Designing a minibinder for UbiK, substitution by substitution

The target is UbiK, a bacterial accessory factor for ubiquinone (coenzyme Q) biosynthesis, here from an Acidiferrobacteraceae bacterium. The site lies near the start of its chain: the first residues, a helix running through Arg7 to Ile15, a loop from Leu16 to Leu20, and a second helix from Ile24 to Leu39. Most of this surface is greasy, rich in isoleucine, with a few charges: Arg7, Asp14, Asp19 and Lys27. What follows reports predicted structures and predicted changes in binding; nothing here has been measured.

Target sequence: MNIPTNRIIEIIADILPSDLPSDIRNKIDLAIQSAVFKLDLVSREEIEIQEKLLMRTREKIDLLEVRISELEKCSSTQKSNLF

The binder is a 94-residue protein of four helices. Each round puts two substitutions into the working design, the best version so far, and keeps them only if the prediction improves.

Starting design: SLAEVLRTLFLVVKAAAAGMSPEVRERYRRQYAERFERLRRELAESPEPPTAEEVLTLGATLIIAAAFGGEPLEEVEEVLRVAEEAFREAVRRQ

Predicted complex (target, then binder):
Amino acid sequence: MNIPTNRIIEIIADILPSDLPSDIRNKIDLAIQSAVFKLDLVSREEIEIQEKLLMRTREKIDLLEVRISELEKCSSTQKSNLF
Amino acid sequence: SLAEVLRTLFLVVKAAAAGMSPEVRERYRRQYAERFERLRRELAESPEPPTAEEVLTLGATLIIAAAFGGEPLEEVEEVLRVAEEAFREAVRRQ
């Protein structure tokens, strides 16, 4: 089980100095939120790309299996005619 | 990656520290260095491996101390790499 991105933000927020001026604290919080959001977005895009590649590869394998089966039938018929 | 999050944390805290007096920066550096050593010792004494949250806390604490200490990014790159690998290992155990 992976740690949720909001939990990462909470842990970092709890570590930061509690006595920072609020404008500095807000800038740090926004930068961290942006970095964590970019991490989550890239991971989702990579998963979608991998899923699409797997689907295309499955389709190619299925097509090749059909072609191999057709060739095996043709070859088997030819062997029967010779024997 | 976690390393990218921690790198952002380092850079933004270091930028904030540049606007502080040297005395304030040294006070924060000392506080976070002490928190890091305390946490590291507690985790080393535990018979159980650290959780992913504990690894994140340990890495972030050290990075914040380094940022207030004015360390150049080059000096923390190894910390970032080690923290990310430890985090991934802890996640796999969970």
């Amino acid at each position: 089980m992976n740690i949720p991105t909001n939990r990462i933000i909470e842990i970092i927020a709890d570590i930061l100095p509690s006595d920072l001026p609020s404008d500095i604290r807000n800038k740090i919080d926004l930068a961290i939120q942006s970095a964590v959001f970019k991490l989550d977005l890239v991971s989702r895009e990579e998963i979608e790309i991998q899923e699409k590649l797997l689907m295309r590869t499955r389709e190619k394998i299925d097509l090749l299996e059909v072609r191999i089966s057709e060739l095996e039938k043709c070859s088997s018929t030819q062997k029967s005619n010779l024997f | 990656s976690l390393a990218e999050v921690l790198r952002t944390l380092f850079l933004v805290v270091k930028a904030a520290a540049a606007g502080m007096s040297p005395e304030v920066r040294e006070r924060y550096r000392r506080q976070y260095a002490e928190r890091f050593e305390r946490l590291r010792r507690e985790l080393a004494e535990s018979p159980e491996p650290p959780t992913a949250e504990e690894v994140l806390t340990l890495g972030a604490t050290l990075i914040i101390a380094a940022a207030f200490g004015g360390e150049p990014l080059e000096e923390v790159e190894e910390v970032l790499r080690v923290a990310e690998e430890a985090f991934r290992e802890a996640v796999r155990r969970q």

Round 1: what do E53M, in the binder's helix 3, and F87I, in helix 4, do together?

Prediction: predicted affinity decreases sharply, and the working design stays as it is. Before the change, the binder's Glu53 forms a salt bridge with the target's Arg7 and also packs against Arg7 and Ile11, while Phe87 packs on the target's Ile3. With both replaced, the model no longer places the binder reliably. Methionine has no charge to pair with Arg7, which probably contributes, though the pair can't be separated.

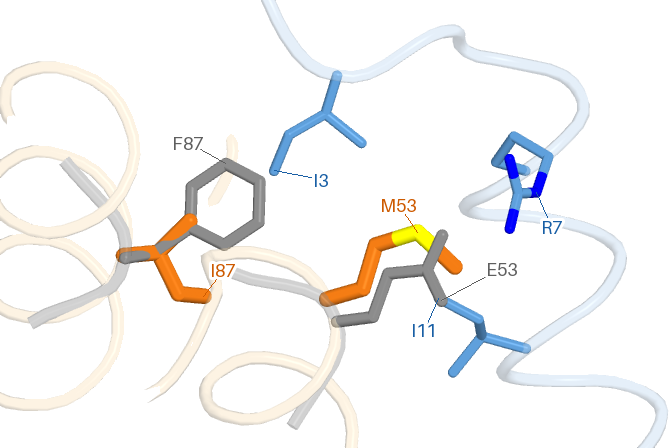
E53M and F87I on the binder, old side chains gray and new ones orange, with the target's Ile3, Arg7 and Ile11 in blue. Throughout, dashed lines are the polar contacts of just the one model drawn; the text follows the consensus of the predictions, so the two can differ.

Round 2: how does the working design respond to V12F in helix 1 and I64F in helix 3?

Prediction: a large decrease in predicted affinity, so neither substitution is kept. The binder's Val12 packs on the target's Ile28, and Ile64 on the target's Ile15. Both new side chains are just as greasy but much larger, and no dependable pose comes back. A likely reason is that the added bulk doesn't fit.

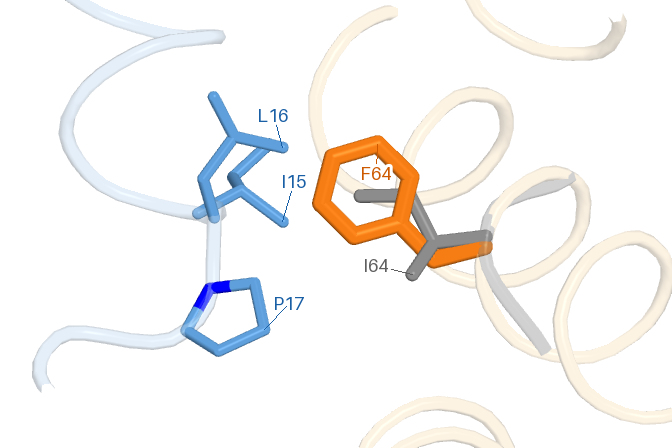
I64F laid onto the earlier design's pose, near the target's Ile15, Leu16 and Pro17.

Round 3: what follows from S1V, at the very start of the binder, and M20Y, in the loop after helix 1?

Prediction: predicted affinity again decreases sharply, and both changes are dropped. Ser1 only grazes the target's Leu39 and Met20 only grazes its Leu20, yet the model loses its confident placement. Such slight contacts don't explain so large an effect.

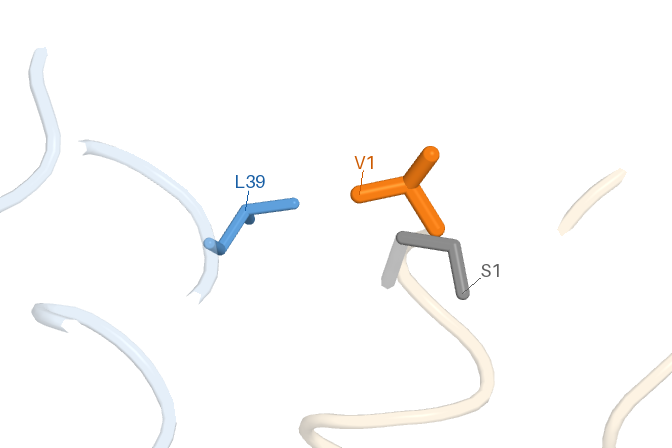
S1V laid onto the earlier design's pose, near the target's Leu39.

Round 4: what changes with Y32R in helix 2 and L62R in helix 3?

Prediction: predicted affinity increases, and both substitutions join the working design. The binder's Tyr32 hydrogen-bonds to the backbone of the target's Ile15 and packs on Ile15 and Pro17. Arg32 keeps the hydrogen bond and the Pro17 packing. Position 62 has no steady contact with the target before or after. The pose also shifts: the binder's Arg27 gains a salt bridge with the target's Asp19, Val5 reaches Leu39 and Val13 reaches Ile28, while Arg35 loses its hydrogen bond to the Ile15 backbone and Thr57 its packing there. The new salt bridge may help, but the gain belongs to the pair.

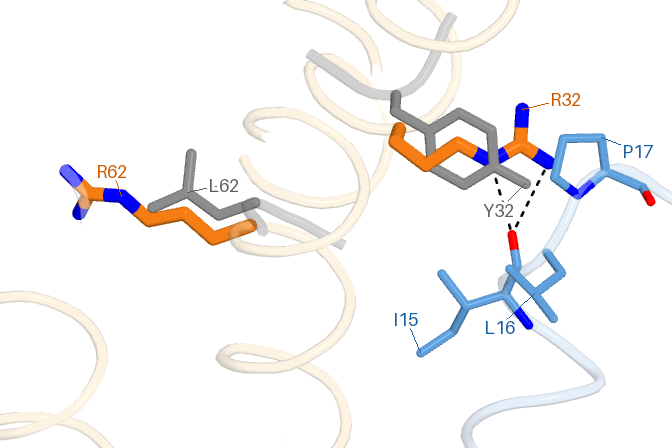
Y32R and L62R, with the target's Ile15, Leu16 and Pro17.

Round 5: what is the effect of A16R in helix 1 with I64F, now tried in the new pose?

Prediction: a large decrease in predicted affinity; the working design is unchanged. Ala16 makes only light contact with the target's Ile24 and Ile28. Arg16 packs on Ile24 and Lys27, which puts two positive charges close together, a plausible cost. Phe64 holds on to Ile15 and Leu16 and adds Ile12, but elsewhere Thr8 loses Ala31 and Ala35, and Val12 loses Ile28.

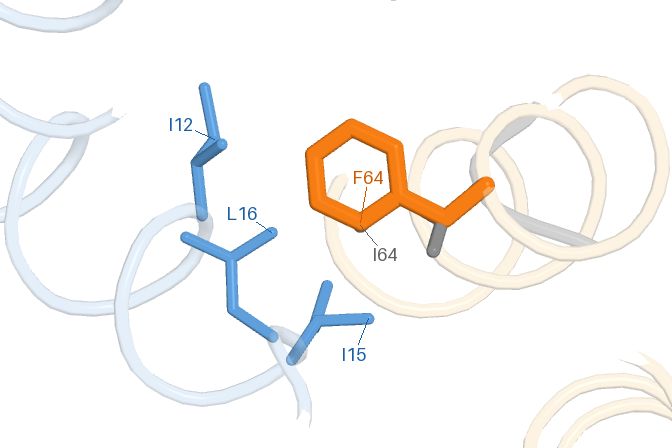
I64F, with the target's Ile12, Ile15 and Leu16.

Round 6: do E4D in helix 1 and V82E in helix 4 matter?

Prediction: predicted affinity stays about the same, so the working design is left alone. Neither position has a steady contact with the target, before or after, which fits the flat result.

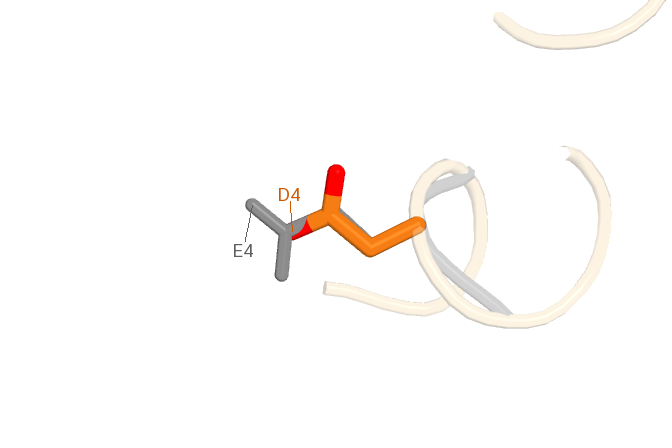
E4D, at a position with no target residue close enough to be drawn.

Round 7: what happens with S1T at the chain start and L9I in helix 1?

Prediction: predicted affinity decreases, and neither substitution is carried forward. Thr1 grazes the target's Leu39 just as Ser1 does, and Ile9 packs on the same Ile12 and Ile32 as Leu9. The losses are elsewhere: Thr8 from Ala31, Ile64 from Leu16, and Val91 from Asn2. Isoleucine has a different shape from leucine, which may disturb the neighbors.

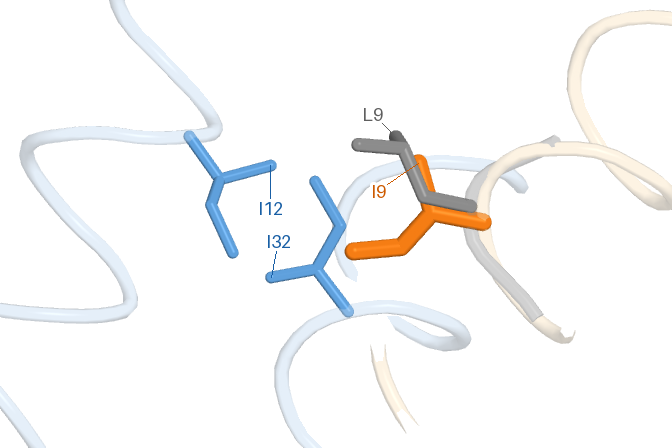
L9I, with the target's Ile12 and Ile32.

Round 8: how do T8L in helix 1 and F68V in helix 3 fare?

Prediction: predicted affinity decreases sharply, and the working design stands. Thr8 packs on the target's Ala31 and Ala35, and Phe68 on its Pro17. After the swap no trustworthy pose remains. Leucine is bulkier than threonine and valine smaller than phenylalanine, so either mismatch in size could be responsible.

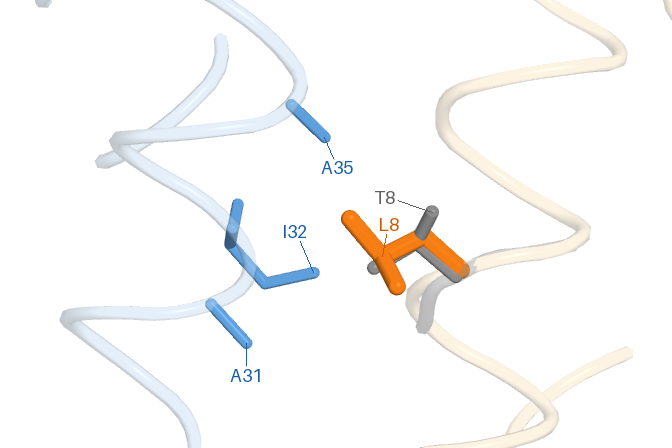
T8L laid onto the earlier design's pose, near the target's Ala31, Ile32 and Ala35.

Round 9: what do R35G in helix 2 and T61S in helix 3 do?

Prediction: predicted affinity decreases, so both are set aside. In the working design, the binder's Arg35 forms a salt bridge with the target's Asp14 and a hydrogen bond to its backbone. Glycine has no side chain to do either. Ser61 only grazes Ile15, where Thr61 packs, although Thr57 picks up contact there. Losing the charge pair is the likelier cost.

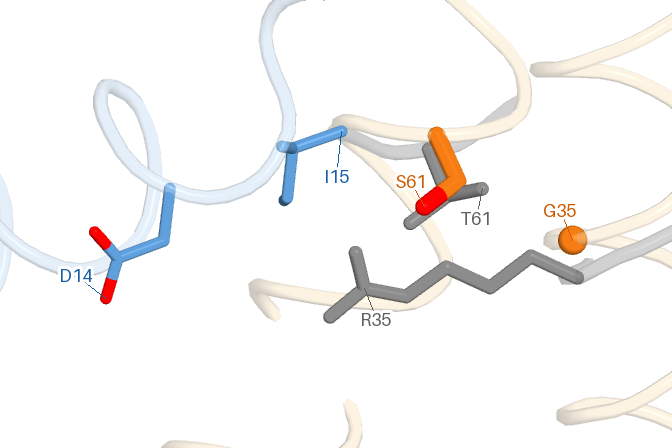
R35G and T61S, with the target's Asp14 and Ile15.

Round 10: what is the result of V24E and R32Q, both in helix 2?

Prediction: a decrease in predicted affinity, and the working design keeps Val24 and Arg32. Position 24 has no steady target contact either way. Gln32 still hydrogen-bonds to the backbone of the target's Ile15 but no longer packs on Pro17, perhaps because it is shorter than arginine. Arg35 also loses its salt bridge with Asp14, and hydrogen bonds gained by Tyr28 and Arg35 don't make up the difference.

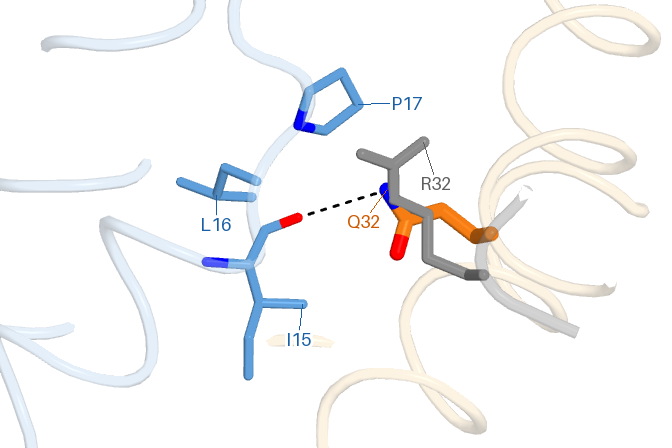
R32Q, with the target's Ile15, Leu16 and Pro17.

Round 11: what becomes of the design with V5T in helix 1 and R35M in helix 2?

Prediction: predicted affinity decreases, and the pair is not adopted. Val5 packs on the target's Ala35, Val36 and Leu39; the more polar Thr5 only skims them. Met35 packs on Ile15 but, being uncharged, can't replace the salt bridge with Asp14. Either loss could account for the drop.

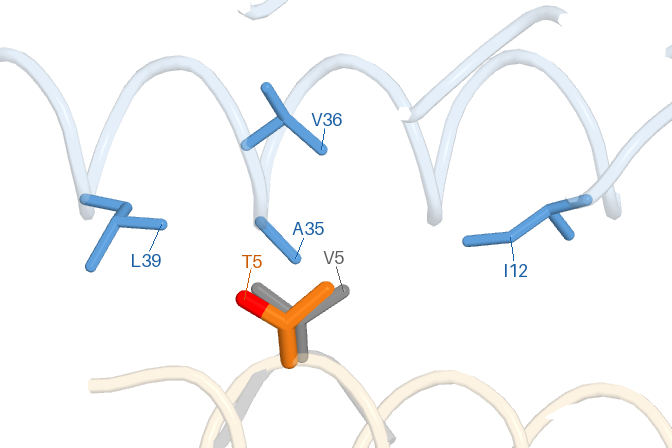
V5T, with the target's Ile12, Ala35, Val36 and Leu39.

Round 12: how does the design take V13I in helix 1 and Y28R in helix 2?

Prediction: predicted affinity decreases, and the working design remains in place. Tyr28 packs on the target's Pro17 and Asp19 and hydrogen-bonds to Asp19. Arg28 keeps the Pro17 packing and forms a salt bridge with Asp19. Ile13 trades Ile28 for Leu16, while Ile64 loses Leu16. The new charge pair doesn't rescue the design, possibly because Arg27 already pairs with Asp19.

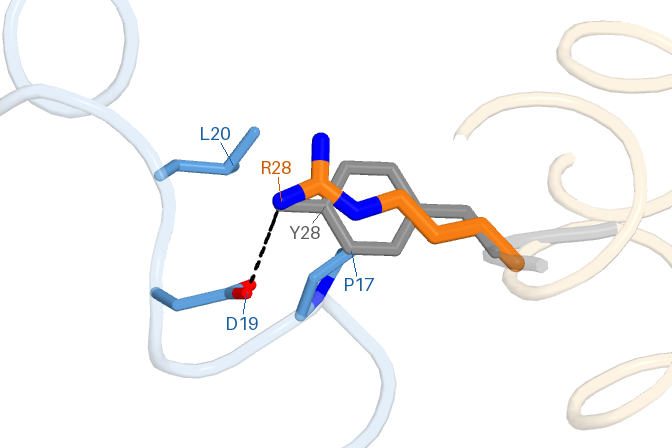
Y28R, with the target's Pro17, Asp19 and Leu20.

Round 13: what do two glutamates do, R35E in helix 2 and L56E in helix 3?

Prediction: a large decrease in predicted affinity, and both are rejected. Arg35 pairs with the target's Asp14, and Leu56 packs on its Ile8 and Ile11. The substitutions set a negative charge near Asp14 and another among greasy side chains, and the model finds no reliable pose. Both placements are unfavorable on simple charge and polarity grounds.

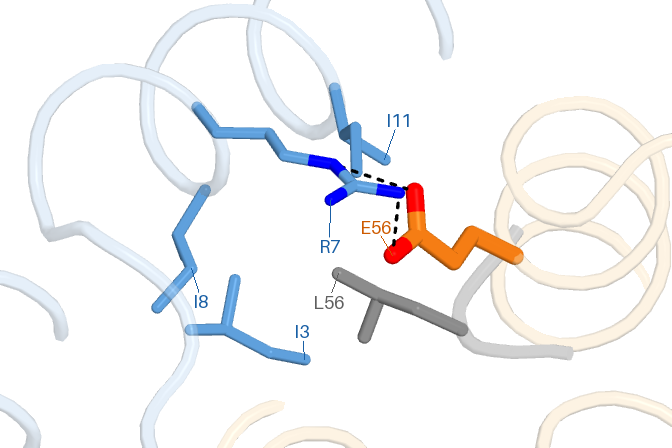
L56E, with the target's Ile3, Arg7, Ile8 and Ile11.

Round 14: what happens at the binder's two ends with L2I and Q94S?

Prediction: predicted affinity increases, and the working design now carries both. Leu2 grazes the target's Leu39; Ile2 grazes Ile8 as well. Gln94 has no steady contact, whereas Ser94 hydrogen-bonds to the target's Asn2. That new bond is the clearest change, but the two substitutions were not tested apart.

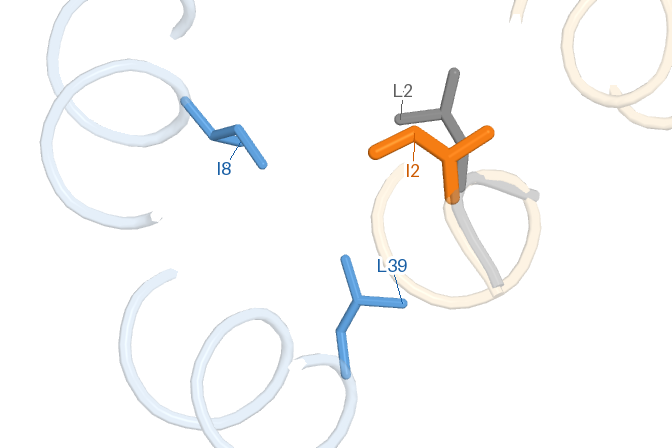
L2I, with the target's Ile8 and Leu39.

Round 15: what is the effect of V12A in helix 1 and M20F in the loop after it?

Prediction: predicted affinity is about the same, so the working design does not change. Ala12 keeps its packing on the target's Ile28 but loses Ala31, and Val13 loses Ile28. Phe20, larger than methionine, packs on Leu20, Pro21 and Ile24. These gains and losses may roughly cancel.

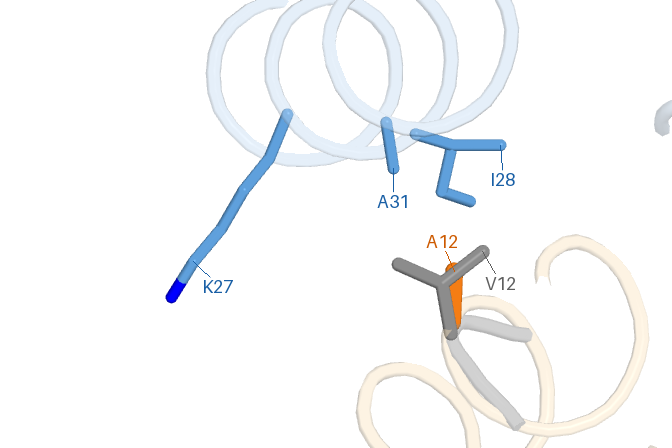
V12A, with the target's Lys27, Ile28 and Ala31.

Round 16: what do Y28W in helix 2 and I64P in helix 3 bring?

Prediction: predicted affinity decreases sharply, and neither is kept. Trp28 retains all of Tyr28's contacts: packing on the target's Pro17, Asp19 and Leu20, and the hydrogen bond to Asp19. Pro64 keeps Ile15 but loses Leu16, and Val13 loses Ile28. Proline tends to disrupt a helix, so I64P is the likelier culprit.

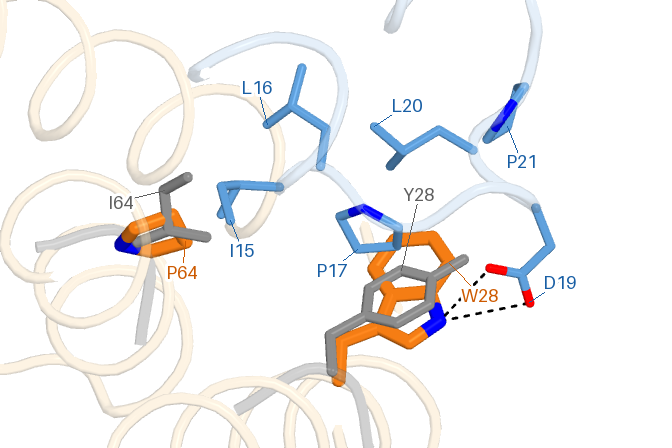
Y28W and I64P, with the target's Ile15, Leu16, Pro17, Asp19, Leu20 and Pro21.

The best design overall is the one from round 14, carrying L2I, Y32R, L62R and Q94S, with a higher predicted affinity than the starting design.

Final design: SIAEVLRTLFLVVKAAAAGMSPEVRERYRRQRAERFERLRRELAESPEPPTAEEVLTLGATRIIAAAFGGEPLEEVEEVLRVAEEAFREAVRRS

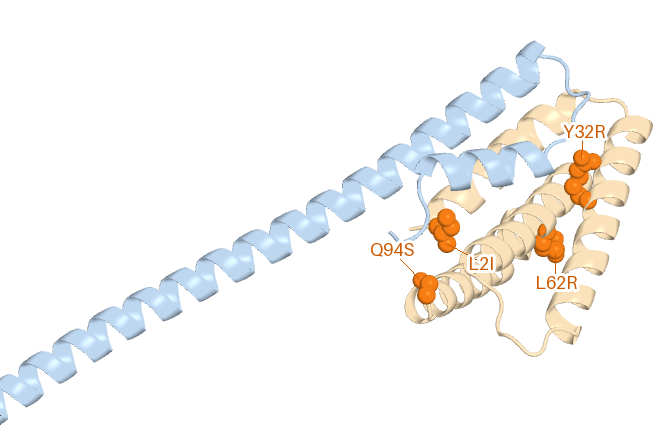
The whole final complex, target pale blue and binder pale orange, with the side chains that differ from the start as orange spheres.

What does this target want from a binder? The predictions favor greasy side chains of the right size against its two helices: Val5, Leu9, Leu56 and Ile64 on the binder. Ile64 looks especially sensitive, since phenylalanine (twice) and proline all come with large decreases, though always beside another change. Position 12 seems to tolerate alanine, while phenylalanine there appears only in a failed pair. Thr8, facing the target's alanines, is best left small.

Charges should match. The predictions favor Glu53 opposite the target's Arg7, Arg27 opposite Asp19, and Arg35 opposite Asp14; glycine, methionine and glutamate at position 35 all accompany decreases. At position 32, arginine does better than tyrosine or glutamine in the pairs tried. Tyr28 suits the Pro17 and Asp19 corner better than arginine appears to, and tryptophan remains unresolved. Ser94 offers a useful polar contact to Asn2.

What to avoid is a positive charge beside Lys27, a negative one near Asp14 or among the isoleucines, and proline within a contacting helix. Because every round changes two residues, these remain leads to test one at a time.